Editing a nanobody against a fibronectin type-III domain-containing protein

The target is a fibronectin type-III domain-containing protein from a marine sediment metagenome.

Target sequence: MAKVKAPLFSFGASGQLAKSLVYGDWKGIDWVRQHVIPANPKTADQQQQRGYFKTAVDQWHTDGFTLDDVKAWNLLALALKEALSGFNVYVRLKVSSLIAELTWRKFVDITIGTPTADTCDVTIAEVTEHASTLYYGTSKTSMLESVEGAFETDTETYAMTGLTAATVYYFYIKTTEVGAAERTGIYKFKTAAA

Starting nanobody, numbered sequentially like the target: QVQLQESGGGLVQAGGSLRLSCAASGTDLRIYNNGWYRQAPGKEREFVAAIDIDDDTSYADSVKGRFTISRDNAKNTVYLQMNSLKPEDTAVYYCAVSPGDIYRESLYTYWGQGTQVTVSS

The predicted pose of the binder on its target:
């Protein structure tokens, strides 16, 4: 099943990527040195990054993403114009958060309410407030409008207003907590006709 | 008042084909993800197919390659073309709409009454 979704990246590959980015080495001794230096997968740095990669891959499988959440991560990958799946984008972001020693608290049960001609509510299920902002716009590559979450009981609500009728909107949610890194994939909805 | 009306069900021999229709009134299907679900006797209702607001389609594994969902926005109607039918496809088929979800049945806002499909062996 994992082989069908997208290729997994190992941090051994980062060494080969660095070698491929070195321009001009064909004209000097440095090309030979860099391209014949074998990767050492047992170095402390390589072992640590392999551990972060494993952690991120494990977390993708255990975070309980619904198929709708997976579609949202794939839409983010598409918006970034990458040849990679949403899984690979998630793993890259999660690995970056581990390297930066940032926390990552998943968003739970993201739900899009029925849009009106000019509003739409999005909710998440939370046991405690999840300080975060929803970003939205009419382009999956430019979501510059925002609304802060409002927490009550076990639900955080993002109330978008002033929307254009009969229009597709894209959004994502990102933490505003200092020391945290989590965000969602990109979701979409369409407002009703006026 | 929103209404979804299925039609096109019936009795068909294994290997045969049916086309289900879901006509909507009181709303515009273009603002929803449009889905088909089915429920066989004694079983839970299960996802069959959906078409989203951008016309991207999704299918249950059990029907991939045999069923095709489509939407005619001018007629405000969603279709399910069912080919190579099997006795296991026997069920009541429901159309439904959801503002943002494909796979979470509880988040579908309006449901049709259902149409019976019976596939004899």

All structures and binding effects reported here are predictions, and none comes from a measurement.

1. Entry for Ile31Phe/Asp54Tyr: relative to the starting design, predicted binding deteriorates sharply. In the starting binder, Ile31 of CDR1 rests against the target's Ala192, and Asp54 of CDR2 forms a salt bridge with the target's Lys188. The variant has no reliable docked position. Tyrosine cannot supply the negative charge that suits Lys188, which is a plausible cause, although the bulkier Phe31 may also contribute. The starting design stays.

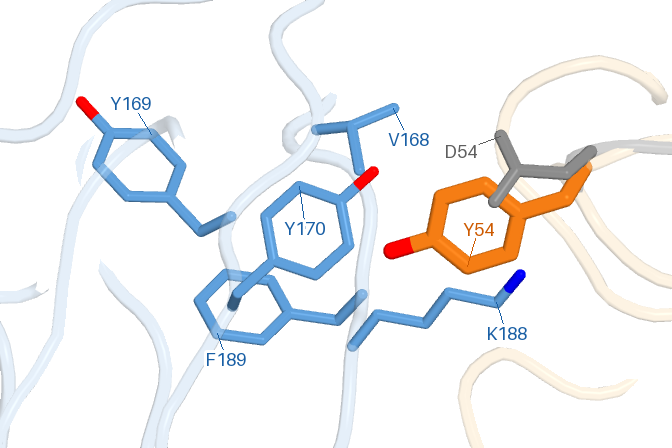
Asp54Tyr near target Val168, Tyr170 and Lys188, with the old side chain gray, the new one orange and target residues blue. Each close-up shows one of several predicted models, with close polar atoms joined by dashes; some don't hold up in repeat predictions, and the text doesn't count them.

2. Per the model, Ile31Leu/Gly100Tyr probably impairs recognition of the target severely. Ile31 touches target Ala192, while Gly100 in CDR3 only grazes target Asp68 and Ile112. No dependable complex emerges after the edits. A large ring in place of glycine could crowd the interface or restrict the loop's backbone, but its effect cannot be separated from that of Leu31. Neither edit is kept.

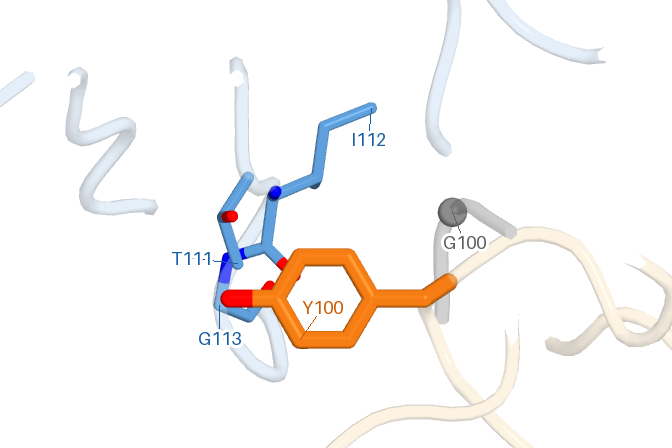
Gly100Tyr beside target Thr111, Ile112 and Gly113.

3. Once Asp52Arg/Asp56Ile is in place, the binder is predicted to hold the target far more loosely. Both CDR2 aspartates originally form salt bridges, Asp52 with target Lys188 and Asp56 with target Lys71. The variant removes both acids and puts a positive charge where the binder faces lysines. That mismatch may be why the model cannot place it with confidence. The starting design remains the best so far.

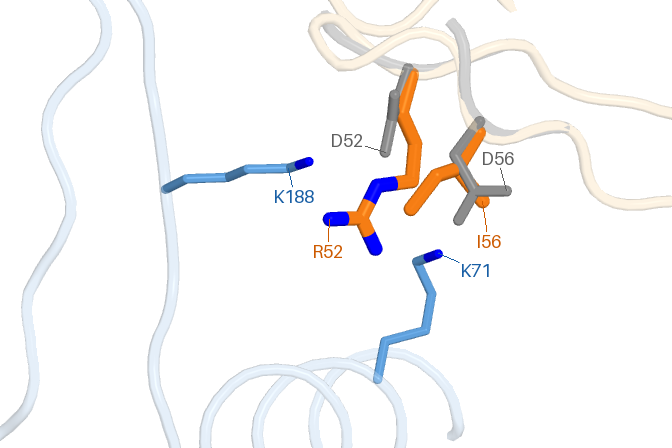
Asp52Arg/Asp56Ile with target Lys71 and Lys188.

4. If Ile53Met/Asp101Gly is introduced, the predicted verdict for binding is major impairment. Ile53 in CDR2 lies against target Val168, Lys188, Phe189 and Lys190. Asp101 in CDR3 touches target Asp68 despite their like charges. Removing that repulsion might seem helpful, yet the variant finds no convincing binding position. The longer methionine may fit poorly, or a second consecutive glycine may loosen CDR3. Both edits are dropped.

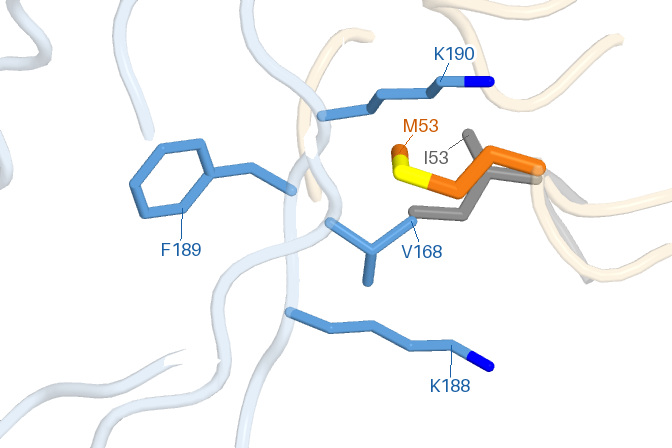
Ile53Met with target Val168, Lys188, Phe189 and Lys190.

5. Variant Arg30Glu/Tyr103Phe on the binder: predicted affinity is increased relative to the starting design. Arg30 in CDR1 hardly reaches target Lys190, whereas Glu30 forms a salt bridge with it. In CDR3, Phe103 preserves the tyrosine's packing against target Leu67 and Asp68 and its backbone hydrogen bond to Asp68, so the hydroxyl appears dispensable. Removing a positive charge near Lys190 could help, though neither edit is tested alone. This variant becomes the best design so far.

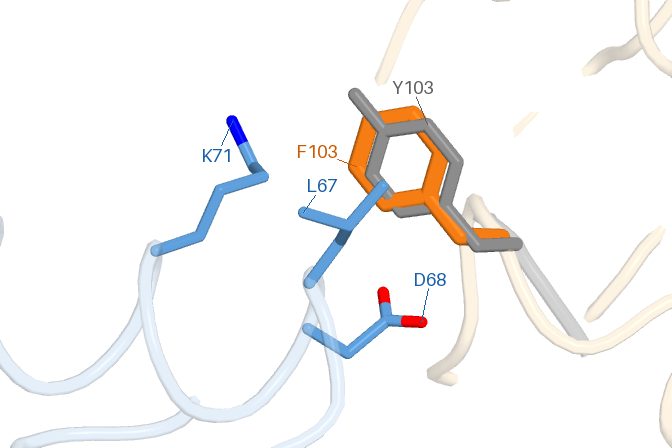
Tyr103Phe with target Leu67, Asp68 and Lys71.

6. So, the Ile102Lys variant versus the best design so far: the variant is predicted to bind more weakly. Ile102 in CDR3 packs against target Lys71 and makes a backbone hydrogen bond to target Asp68. Lys102 retains the hydrogen bond, which needs no particular side chain, but trades the packing for a positive charge close to Lys71. Repulsion is the likely cost, and Ile102 stays.

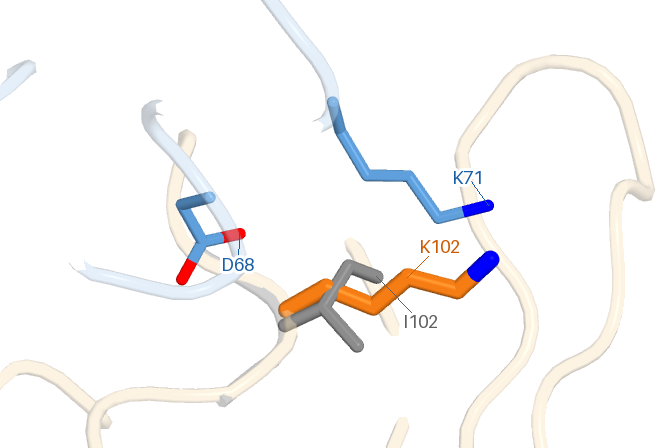
Ile102Lys with target Asp68 and Lys71.

7. Entry for Ile53Val: relative to the best design so far, modelled binding improves. Valine, one carbon smaller, gives up the contact with target Val168 but still lies against Lys188, Phe189 and Lys190. The binder's Asp52 gains packing against Lys188, while its Arg104 loses a salt bridge to target Asp109. The smaller branched side chain may let CDR2 settle more comfortably, although the contacts alone do not explain the gain. Val53 is carried forward.

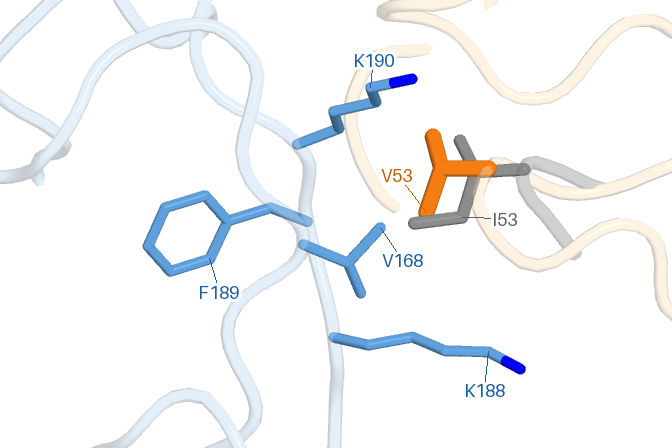
Ile53Val with target Val168, Lys188, Phe189 and Lys190.

8. Per the model, Phe103Tyr/Arg104His probably weakens recognition of the target greatly. Phe103 packs against target Leu67 and Asp68, but the restored tyrosine has no stable contact. Arg104 hydrogen bonds to target Asp68 through its own backbone and also to the backbone of target Ile110, whereas His104 merely leans on Thr66. The binder's Asp56 also switches its salt bridge from target Lys71 to Lys188. Since Tyr103 makes good contacts in the starting design, losing the arginine's reach is the likelier cause, though that is not isolated. Neither edit is retained.

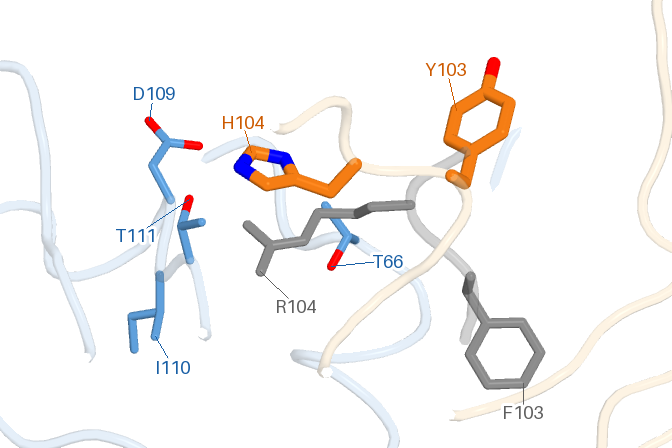
Phe103Tyr/Arg104His with target Thr66, Asp109, Ile110 and Thr111.

9. Once Val53Asn is in place, the binder is expected to hold the target much more loosely. Asn53 still touches target Phe189 and Lys190 but leaves Lys188, and the binder shifts. CDR2 also loses the packing of Asp52 on Lys188, the hydrogen bond from Asp54 to target Tyr170 and the salt bridge from Asp56 to target Lys71. New CDR3 contacts with target Thr66 and Ile112 do not compensate. A polar amide probably suits this site less well than a compact hydrocarbon does, and Val53 stays.

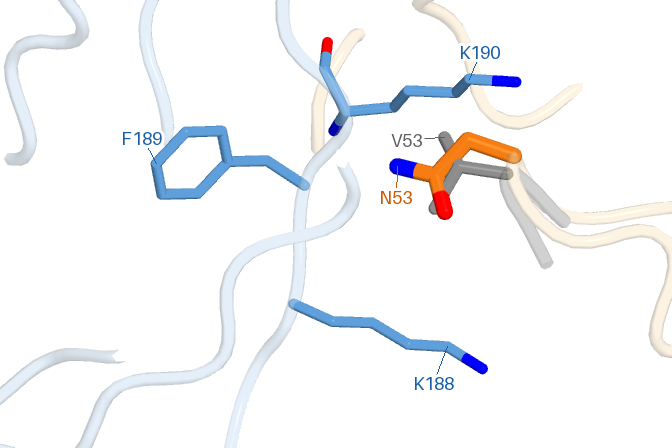
Val53Asn with target Lys188, Phe189 and Lys190.

10. If Asp56Thr/Pro99Asp is introduced, the computed verdict for binding is severe impairment. Asp56 pairs with target Lys71, and Pro99 in CDR3 lies on target Gly113 and Thr114. In the variant the binder docks differently, with Thr56 making no lasting contact and Asp99 meeting target Ser85 instead. Losing either the salt bridge or the rigid, nonpolar proline could unseat the original arrangement. The best design so far is unchanged.

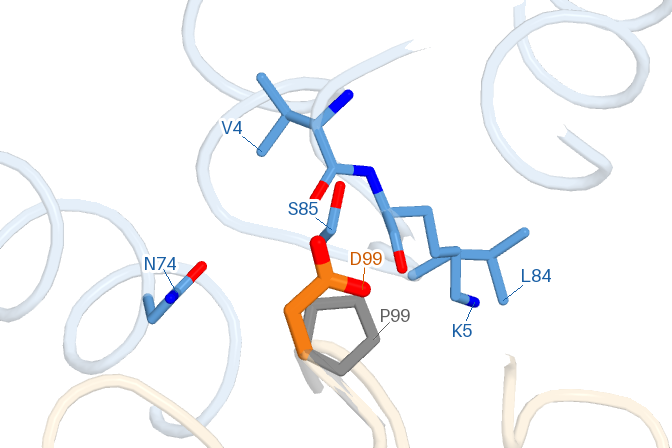
Pro99Asp with target Val4, Lys5, Asn74, Leu84 and Ser85.

11. Variant Tyr32Asp/Gly100Glu on the binder: predicted affinity is greatly decreased relative to the best design so far. Tyr32 in CDR1 only brushes target Thr114, and Gly100 only brushes target Asp68 and Ile112, yet replacing them leaves no trustworthy complex. Glu100 could be repelled by Asp68, or either edit could disturb a loop's shape. Such light contacts cannot settle the question, and both edits are discarded.

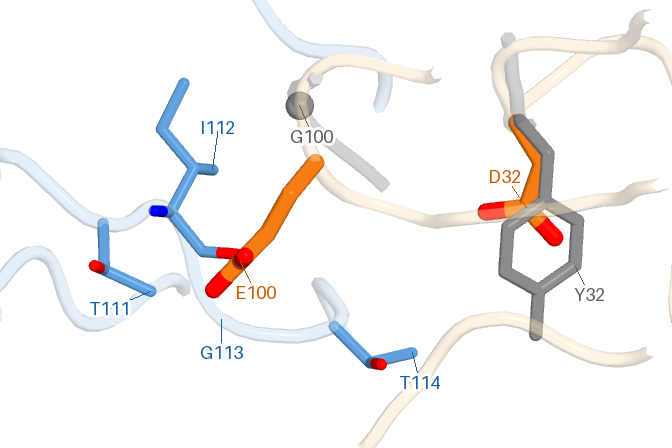
Tyr32Asp/Gly100Glu with target Thr111, Ile112, Gly113 and Thr114.

12. So, the Ile31His variant versus the best design so far: they are predicted to bind about equally. His31 keeps the isoleucine's contact with target Ala192 and adds packing against Lys190, without a clear benefit. Position 31 evidently tolerates a polar ring. This hints that the partner edits matter more in variants 1 and 2, although phenylalanine and leucine are not tested alone. Ile31 is retained.

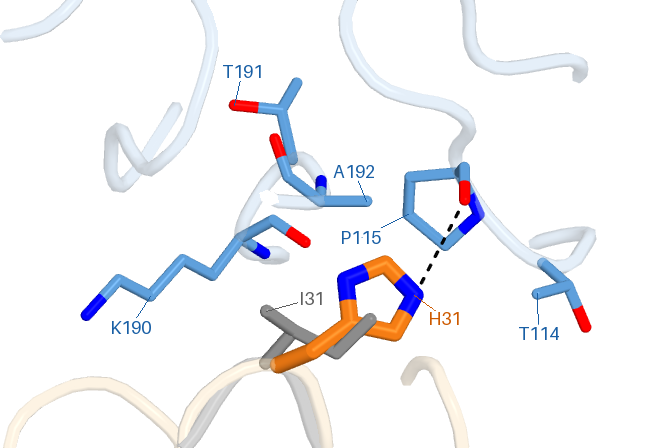
Ile31His with target Thr114, Pro115, Lys190, Thr191 and Ala192.

13. Entry for Tyr32Lys: relative to the best design so far, predicted binding deteriorates steeply. Tyr32 makes only a glancing contact with target Thr114, but with lysine there the model finds no reliable placement for the binder. The lost contact is too slight to explain this. The ring may support the binder's own loops, which would also fit the result of variant 11. Tyr32 stays.

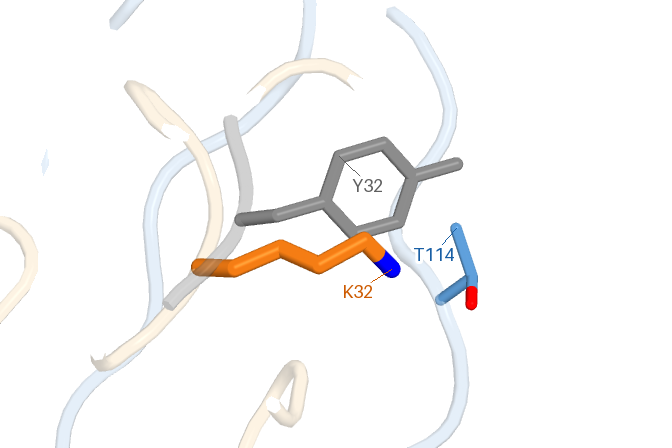
Tyr32Lys beside target Thr114.

14. Per the model, Ser58Trp/Phe103Gln probably impairs recognition of the target substantially. Ser58 in CDR2 scarcely touches target Lys71, while Trp58 packs against it. Gln103 keeps the backbone hydrogen bond to target Asp68, packs on Thr66 and Leu67 rather than Leu67 and Asp68, and hydrogen bonds to the Leu67 backbone. However, the binder shifts: Asp52 and Val53 lose their packing on target Lys188, and Asp56 exchanges Lys71 for Lys188. The new contacts seem to come at the expense of CDR2's fit, and neither edit is kept.

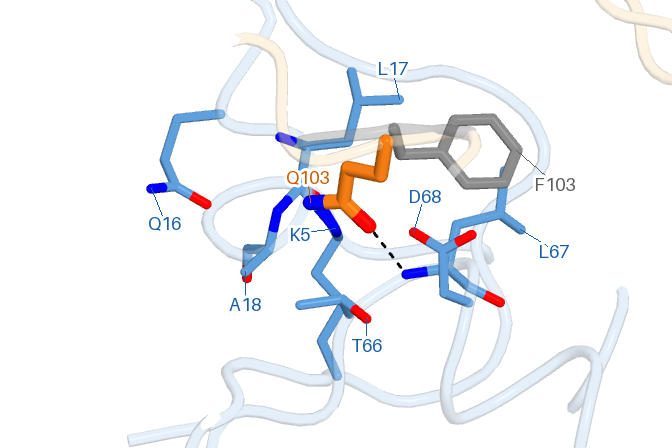
Phe103Gln with target Thr66, Leu67 and Asp68, along with Lys5, Gln16, Leu17 and Ala18.

15. Once Arg104Ile/Leu107Asp is in place, the binder is predicted to grip the target far more weakly. In CDR3, Arg104 hydrogen bonds to target Asp68 and the Ile110 backbone, and Leu107 rests on target Thr111. Neither replacement holds a steady contact, and the binder adopts a different position. Isoleucine's side chain cannot donate hydrogen bonds, and aspartate is a poor substitute for nonpolar packing, so either could be responsible. Both edits are set aside.

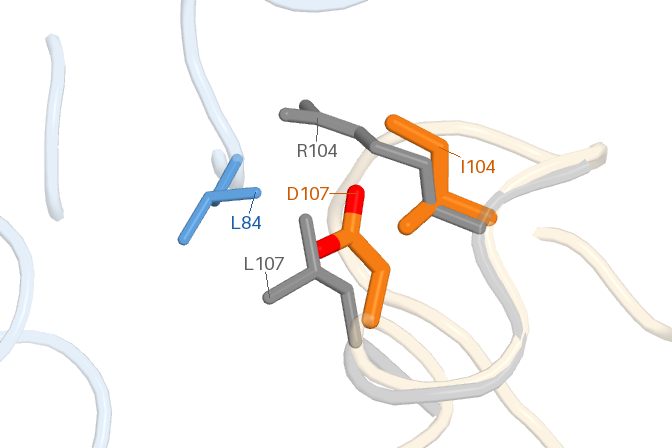
Arg104Ile/Leu107Asp with target Leu84.

16. If Glu30Thr/Asp52Trp is introduced, the predicted verdict for binding is improvement. Thr30 gives up the salt bridge to target Lys190 and hardly touches it. Asp52 bridges target Lys71 and Lys188, and Trp52 packs against both instead, plausibly because a broad ring suits their long hydrocarbon stems. The binder shifts, so that Pro99 gains target Ile112 and Pro115, and Arg104 gains a hydrogen bond to target Thr111. The Val53 contact with Lys188, the Asp54 hydrogen bond to Tyr170 and the Ile102 contact with Lys71 are lost. Neither edit can be credited alone, and the pair becomes the best design so far.

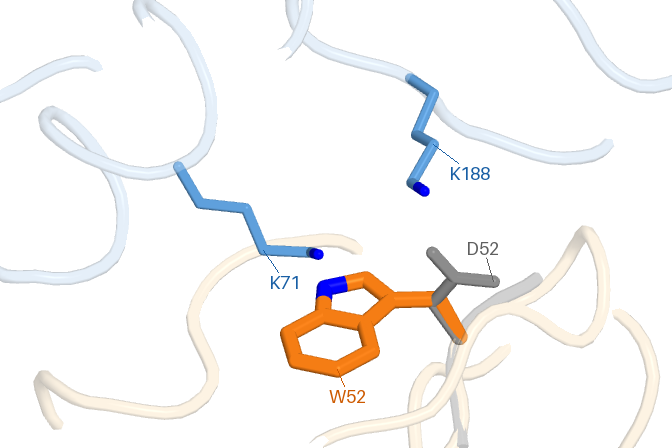
Asp52Trp with target Lys71 and Lys188.

17. Variant Asp101Pro/Phe103Arg on the binder: predicted affinity is decreased relative to the best design so far. Pro101 removes the like-charge pairing with target Asp68 and packs against Asp68 and Ile112. Arg103 leaves the phenylalanine's site on target Leu67 and Asp68 to touch Asp109 and hydrogen bond to the Ile110 backbone. As the binder shifts, its Phe47 reaches Leu67 and Val53 regains Lys188, but Arg104 loses its hydrogen bonds to Ile110 and Thr111. The new arginine may be displacing its neighbor, though the proline could also reshape the loop. Neither edit is kept.

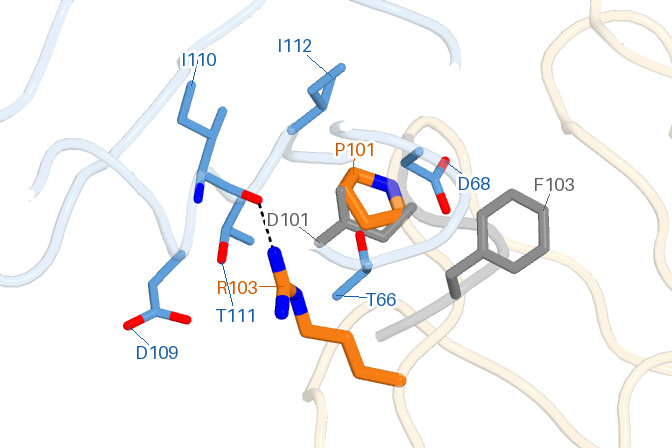
Asp101Pro/Phe103Arg with target Thr66, Asp68, Asp109, Ile110, Thr111 and Ile112.

The best design overall is variant 16, which differs from the start by Arg30Thr/Asp52Trp/Ile53Val/Tyr103Phe. It is predicted to bind far better than the starting nanobody, with a confidently modelled interface.

Final sequence: QVQLQESGGGLVQAGGSLRLSCAASGTDLTIYNNGWYRQAPGKEREFVAAIWVDDDTSYADSVKGRFTISRDNAKNTVYLQMNSLKPEDTAVYYCAVSPGDIFRESLYTYWGQGTQVTVSS

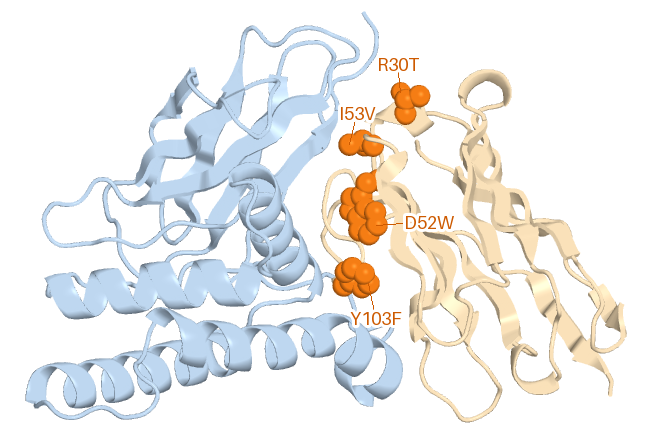
The whole final complex, with the target pale blue, the binder pale orange and the side chains that differ from the start as orange spheres.

Against this target, the predictions favor a CDR2 that meets the lysines with both packing and negative charge. Trp52 lies against target Lys71 and Lys188, Asp54 pairs with Lys188, and Asp56 pairs with both. Position 53 does best with a small, branched, nonpolar side chain against target Phe189 and Lys190. The salt bridges from positions 30 and 52 can be traded away, and position 31 accepts isoleucine or histidine beside target Ala192.

In CDR3, the predictions favor Pro99 along target Ile112 to Pro115, an uncharged Ile102 whose backbone bonds to target Asp68, and an aromatic residue at 103 on target Leu67 and Asp68. Arg104 supplies a long hydrogen-bond donor for target Ile110 and Thr111, and Tyr108 packs on target Thr111 and Gly113.

The clearest things to avoid, each tested alone, are lysine at 102 near target Lys71, asparagine at 53 and lysine in place of Tyr32. Replacing Asp54, Asp56, Pro99, Gly100, Asp101 or Arg104 also accompanies weaker predicted binding, though only in paired edits, so keeping them is a more tentative preference.